Designing a minibinder against a B30.2/SPRY domain

The target is a B30.2/SPRY domain-containing protein from Euacanthomorphacea.

Target sequence: DSCELTIDTNTVNKQLKLSDNNRKVTRVEEDQSHPDHPDRFDICHQLLCRTSLTGRCYWEVEWRGRVIVSVSYRGIRRKGNSRDCLFGHNDQSWILNCSDKGYSVLHNTTGTRITSSSSSGRVAVYVDCPAGSLSFYRVSSDTMIHLHTFSTTFTEPLYPGFLFRSLGTGSSVSLC

Starting binder sequence: RKLSKEDKALAVLEVLADIADETAETDPPQSQRMLSKSGSLFTPESIEETAAFFDAHGGKPSFDELKAFVKELVQ

This is the structural model for those sequences.
């Protein structure tokens, strides 16, 4: 069930820097030389992975700072800064907020605060698309600690994604 | 580089989400009402007010200043 994620470089916002062979994403102030593309998020500091999720899939990421880990339908709006573009703020996307102040989840503006330690910078995601299940965990050494499960019906293939805060320069995600 | 008006509006939305998240523990209905107002943050009037707020704070308001501003915007 383990999935290897690949960043879709055509979707990456120009203030997100790719490094480590496109396996690390960092929120930076300086515009990067990402070419214009219809699939690129032009305002929201977001990206999607190319990896299509239609079955069961598990992945881990390392995060620093303030990072949002997302799963989204492909058709999410790319241009502008409306709720239709922003992961977690629409019916197209589900998110886990990660920071030193803890975790929370959001889908379609409905969210839940999660009481859990955030000293760990590693989270895992498990999706079972036929079952309509999306689960988030924090990972510490060999231990997985459940954070939240969304139960819904997925009607389209899902894609992993990441969102960074506008004032979160220096935050990063590394694909594990 | 300086934040664009669009970046400033996103920052305001992100702070609103933080406030709503904090509020969800003690007052879930109020938390949801705050999130439901997020669309009003992107009207031309709100975008200009936000830009003026950033300008008044040297382009980099503190987190506490921004929280207070956002609470006023959605009041």
């Amino acid at each position: 069930d383990s999935c290897e994620l690949t960043i879709d470089t055509n979707t990456v916002n120009k203030q997100l820097k790719l490094s480590d062979n496109n396996r690390k994403v960092t929120r930076v102030e300086e515009d990067q030389s990402h070419p214009d593309h219809p699939d690129r998020f032009d305002i929201c500091h977001q990206l999607l992975c190319r990896t299509s999720l239609t079955g069961r899939c598990y992945w881990e990421v390392e995060w620093r700072g303030r990072v949002i880990v997302s799963v989204s339908y492909r058709g999410i709006r790319r241009k502008g800064n409306s709720r239709d573009c922003l992961f977690g703020h629409n019916d197209q996307s589900w998110i886990l907020n990660c920071s030193d102040k803890g975790y929370s989840v959001l889908h379609n503006t409905t969210g839940t605060r999660i009481t859990s330690s955030s000293s760990s910078g590693r989270v895992a995601v498990y999706v079972d698309c036929p079952a309509g299940s999306l689960s988030f965990y924090r990972v510490s050494s060999d231990t997985m600690i459940h954070l939240h499960t969304f139960s819904t019906t997925f009607t389209e293939p899902l894609y992993p994604g990441f969102l960074f805060r506008s004032l979160g320069t220096g935050s990063s995600v590394s694909l594990c | 580089r300086k934040l664009s008006k669009e970046d400033k509006a996103l920052a305001v939305l992100e702070v609103l989400a933080d406030i709503a998240d904090e509020t969800a523990e003690t007052d879930p209905p109020q938390s949801q009402r705050m999130l439901s107002k997020s669309g009003s943050l992107f009207t031309p009037e709100s975008i200009e007010e936000t830009a003026a707020f950033f300008d008044a704070h040297g382009g980099k308001p503190s987190f506490d200043e921004l929280k207070a501003f956002v609470k006023e915007l959605v009041q």

Every structure and outcome here reflects a computer prediction of the interface, and none was measured in a lab.

1. In the first helix of the starting binder, E14 lies against target R165 and S166 and hydrogen bonds to the backbone and side chain of S166. What does E14->M do? Computed binding goes down, so the starting design remains the baseline. The edited binder cannot be placed reliably on the target. Methionine has similar reach but no carboxylate, so it probably cannot replace those hydrogen bonds.

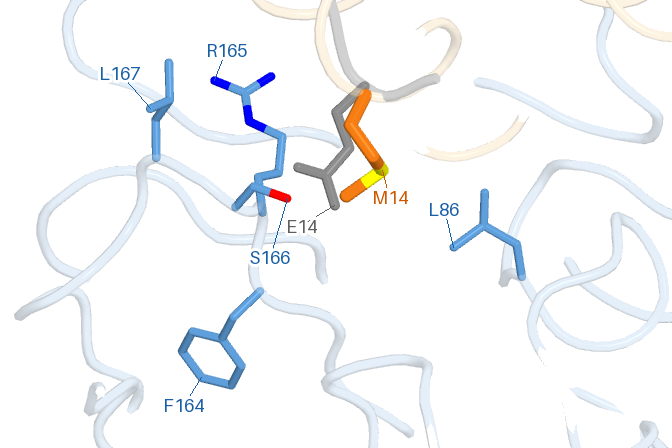
Binder edit E14->M, with the old side chain in gray, the new one in orange and target residues, including R165, S166 and L167, in blue. Only one of the repeated predictions is pictured each time, with dashes for its possible hydrogen bonds; the text counts only contacts that most of the models share.

2. Binder D18, in the first helix, forms salt bridges with target R66 and R165, while binder Q32, in the second, hydrogen bonds to the backbone of target T109. How does D18->I + Q32->H fare? The pair sends computed binding down, and no dependable binding position emerges. Isoleucine cannot pair with arginine's charge, and histidine may miss the backbone bond, but their effects cannot be separated here.

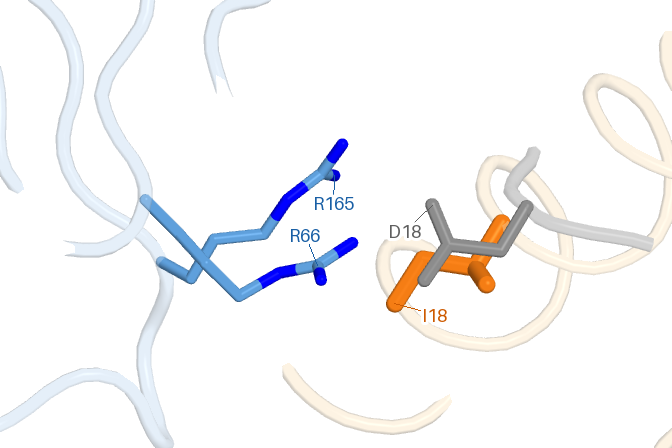
Binder edit D18->I beside target R66 and R165.

3. Binder R1, in a loop at the start of the chain, only grazes target E29, and binder D18 pairs with target R66 and R165. What follows from R1->K + D18->P? Computed binding goes down, leaving the binder's placement uncertain. Proline is the likelier cause, since it removes the acid and tends to break a helix, though this design does not isolate it.

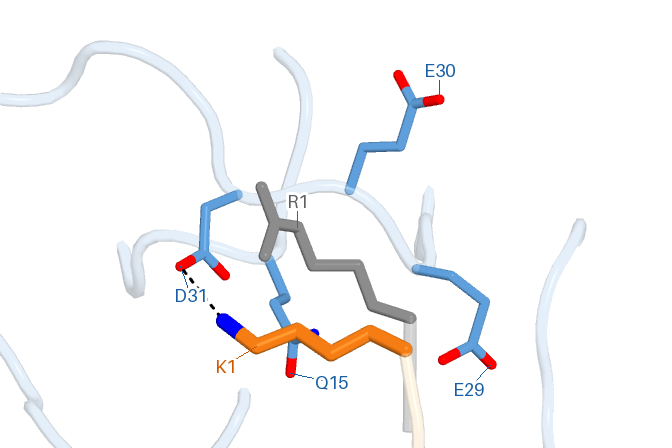
Binder edit R1->K near target Q15, E29, E30 and D31.

4. What happens when E14->A shortens the binder side chain that meets target R165 and S166? Computed binding drops, and the prediction settles on no clear arrangement. Alanine suits a helix and is unlikely to clash, which suggests that the loss comes from removing glutamate's interactions.

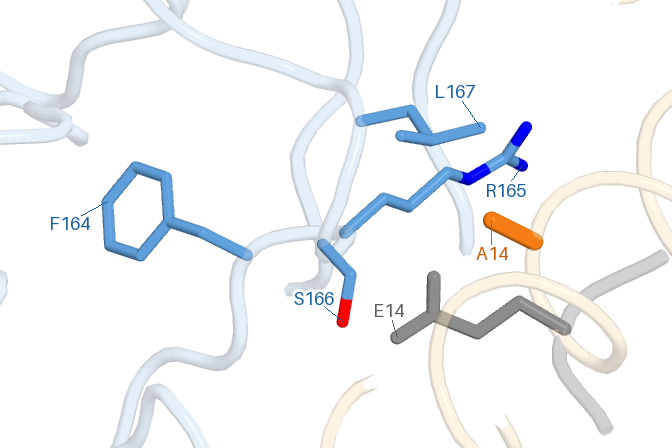
Binder edit E14->A with target F164, R165, S166 and L167.

5. How does D18->G alone, at the binder's salt bridges to target R66 and R165, compare with the baseline? It takes computed binding down and yields no trustworthy complex. Lost charge pairing would explain this along with the earlier isoleucine and proline designs, although glycine may also loosen the helix.

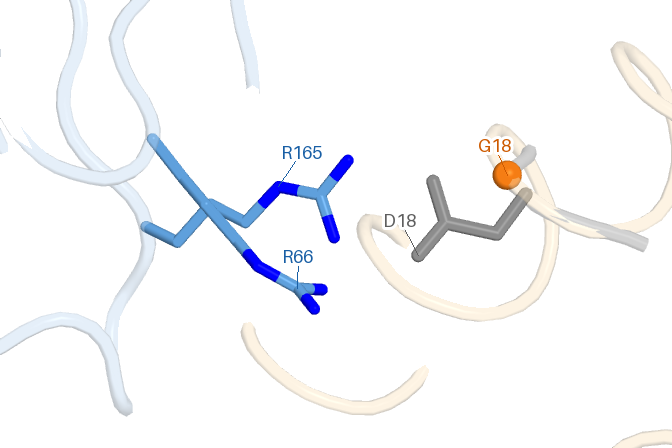
Binder edit D18->G next to target R66 and R165.

6. Binder F63, in the fourth helix, makes only glancing contact with target R66. What is the effect of F63->Y? Computed binding goes up, and this design becomes the baseline. Y63 brushes target R165. Elsewhere, binder E6 gains contact with target N81, binder L10 reaches target S166, and the backbone of binder A11 hydrogen bonds to that serine. The added hydroxyl may suit the polar surroundings of the arginines, but so faint a contact does not clearly explain the gain.

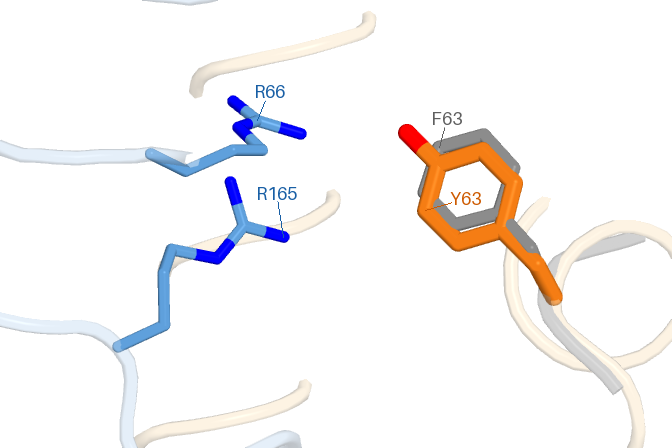
Binder edit F63->Y with target R66 and R165.

7. With Y63 in place, binder E14 has a salt bridge to target R165 as well as its packing and its hydrogen bonds to target S166. What does E14->M do on this baseline? Computed binding goes far down, with no reliable placement. A neutral methionine can supply neither the charge nor comparable hydrogen bonds, which probably accounts for the loss.

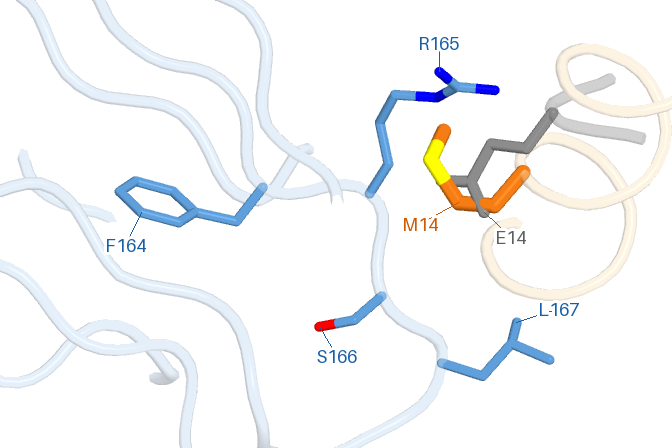
Binder edit E14->M among target F164, R165, S166 and L167.

8. The backbone of binder R1 now hydrogen bonds to target E29, and binder D18 still pairs with target R66 and R165. Where does R1->Q + D18->Y lead? It leads to a steep fall in computed binding, and the new contacts are too uncertain to read. Glutamine could in principle keep a backbone bond, so suspicion falls on the bulky, uncharged tyrosine, although neither edit is tested alone.

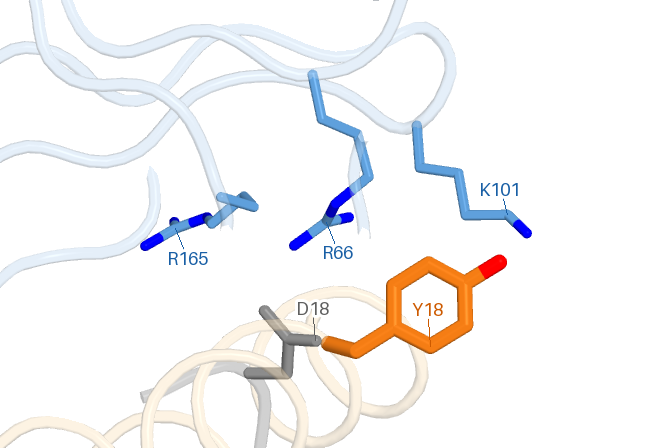
Binder edit D18->Y near target R66, K101 and R165.

9. Binder L10, in the first helix, nestles among target I43, C44, N81, L86 and S166. What comes of L10->Q? Computed binding goes down. Of those partners, Q10 keeps only S166. Target I43, C44 and L86 offer a largely nonpolar surface, which likely suits leucine's branched hydrocarbon better than a polar amide.

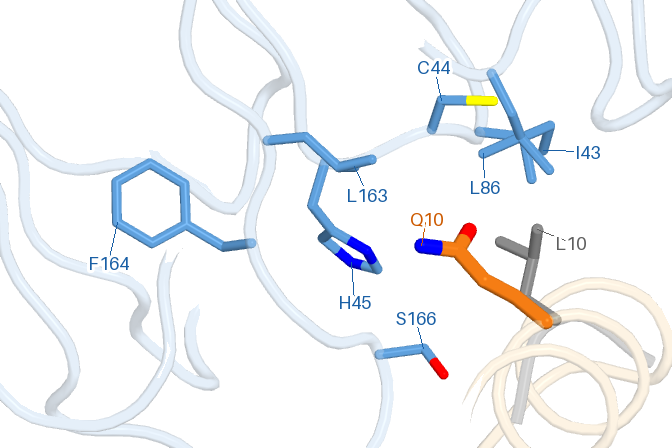
Binder edit L10->Q with target residues including I43, C44, L86 and S166.

10. Binder E14 pairs with target R165 and hydrogen bonds to target S166. How does E14->D, with the same charge on a shorter side chain, perform? Computed binding moves down. D14 still rests against both residues and bonds to the backbone of target S166 and L167, but the salt bridge and the bond to the serine side chain are gone. Binder L10 and A11 also lose their hold on target S166, and binder L35 leaves target T109, while binder Q32, S38 and F42 gain contacts with target G111, H89 and L86, respectively. Charge alone seems insufficient without glutamate's reach.

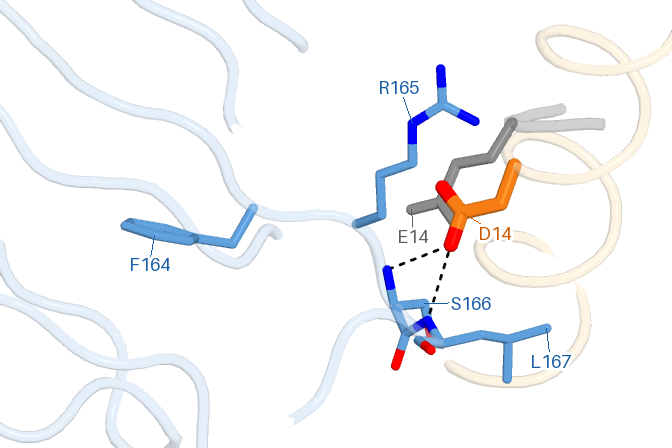
Binder edit E14->D beside target F164, R165, S166 and L167.

11. What if E14->L puts a branched hydrocarbon where the binder's glutamate meets target R165 and S166? Computed binding goes down sharply, and no convincing arrangement is found. Like methionine, leucine offers bulk where the target appears to need a negative charge and hydrogen bond acceptors.

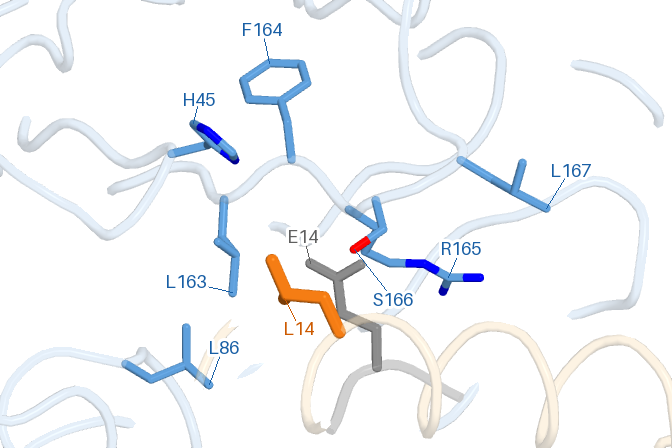
Binder edit E14->L with target residues including F164, R165, S166 and L167.

12. Binder A9, in the first helix, lightly brushes target N81, and binder Q30, in the second, has no lasting contact with the target. What does A9->G + Q30->K bring? Computed binding goes far up, and both edits join Y63 in the baseline. G9 still only skims N81, and K30 finds no regular partner. Binder Q32 now rests against target T109, while packing is lost between binder E6 and target N81 and between binder L13 and target H89. These contacts do not explain so large a gain, and neither edit can be credited alone.

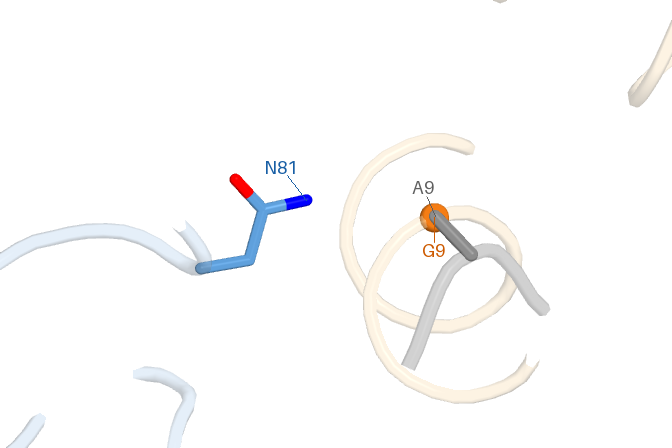
Binder edit A9->G next to target N81.

13. In this baseline, binder E14 retains its salt bridge to target R165 and its hydrogen bonds to target S166. How does E14->S turn out? Computed binding falls a long way. The binder shifts, with S14 lying against target S166 and L167 and bonding to the backbone of L167. Binder E6 and L10 gain packing with target N81, and binder A17 with target R165, but binder L10 leaves target C44 and S166, and binder A11 leaves target L167. A short, neutral hydroxyl apparently cannot hold the helix where glutamate does.

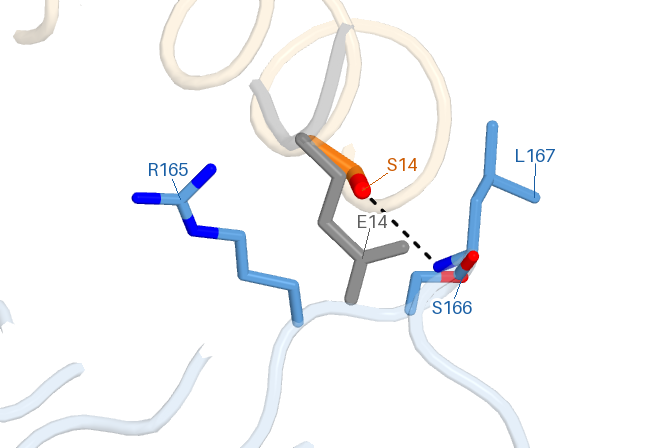
Binder edit E14->S near target R165, S166 and L167, with the old binder laid onto the new pose.

14. With G9, K30 and Y63 all present, what does E14->M do at the binder's contact with target R165 and S166? Computed binding goes down by a wide margin, and the binder's position is unresolved. The gains made elsewhere do not seem to relieve its dependence on the glutamate.

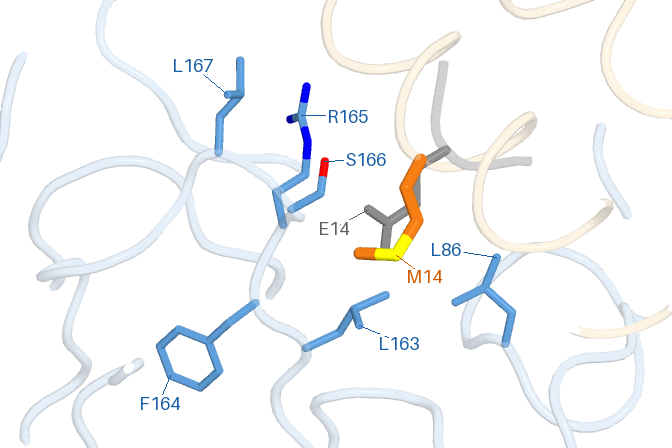
Binder edit E14->M with target residues including L86, R165, S166 and L167.

15. Binder P28, in the second helix, has no consistent partner on the target. What is the result of P28->E? Computed binding goes down. E28 just grazes target G111, which does little to explain the drop. Proline may help shape the start of this helix, or the added charge may be unfavorable there.

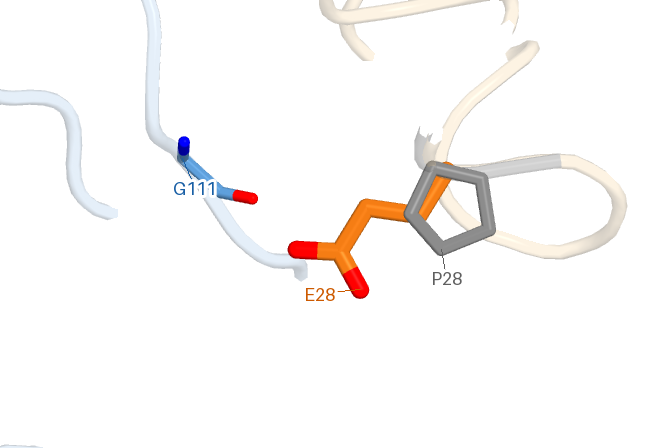
Binder edit P28->E beside target G111.

16. Binder E14 engages target R165 and S166, while binder P28 makes no sustained contact. How does the combination E14->M + P28->E behave? Computed binding goes far down, and no credible complex is predicted. Each edit lowers it alone on this baseline, and the methionine is probably enough to account for a loss this large.

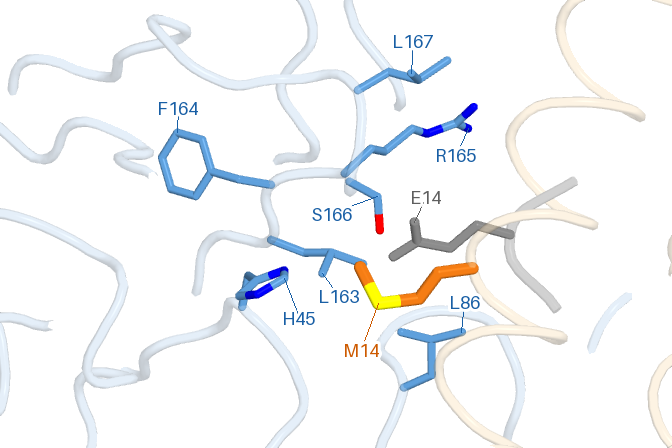
Binder edit E14->M amid target residues including H45, L86, R165 and S166.

The best design overall is design 12, which carries A9->G + Q30->K + F63->Y and has computed binding far above that of the start.

Final binder sequence: RKLSKEDKGLAVLEVLADIADETAETDPPKSQRMLSKSGSLFTPESIEETAAFFDAHGGKPSYDELKAFVKELVQ

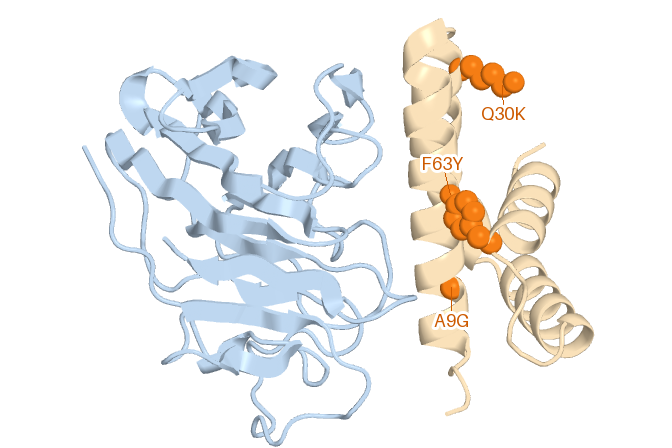
The whole final complex, with the target in pale blue, the binder in pale orange and the side chains that differ from the start as orange spheres.

Against this target, the predictions favor a first helix that presents a nonpolar patch followed by a run of acids. Binder position 14 calls for glutamate, whose length and charge appear to suit target R165 and S166 together. Methionine, leucine, alanine, serine and even aspartate all lower computed binding there. Binder position 10 favors leucine over polar glutamine against target I43, C44 and L86. Binder position 18 favors aspartate, which pairs with target R165 in the final design. Every design that replaces it fares worse, though only glycine is tested alone.

The confidently predicted final interface includes other contacts whose side chain preferences are not individually tested. Along the first helix, binder E6, A11 and L13 lie against target I43, L167 and L86, respectively. Binder D21 and E25 form salt bridges with target R113, and D21 also hydrogen bonds to target S104. From the second helix, binder Q32 and L35 meet target T109, binder S38 hydrogen bonds to target R83, and binder F42 rests on target N81.

Outside the main contacts, the predictions favor tyrosine at binder position 63, G9 and K30 kept together, and proline over glutamate at position 28, so residues with little or no target contact are worth exploring. They weigh against shortening or neutralizing binder E14, removing the acid at D18, or putting a polar amide in place of L10.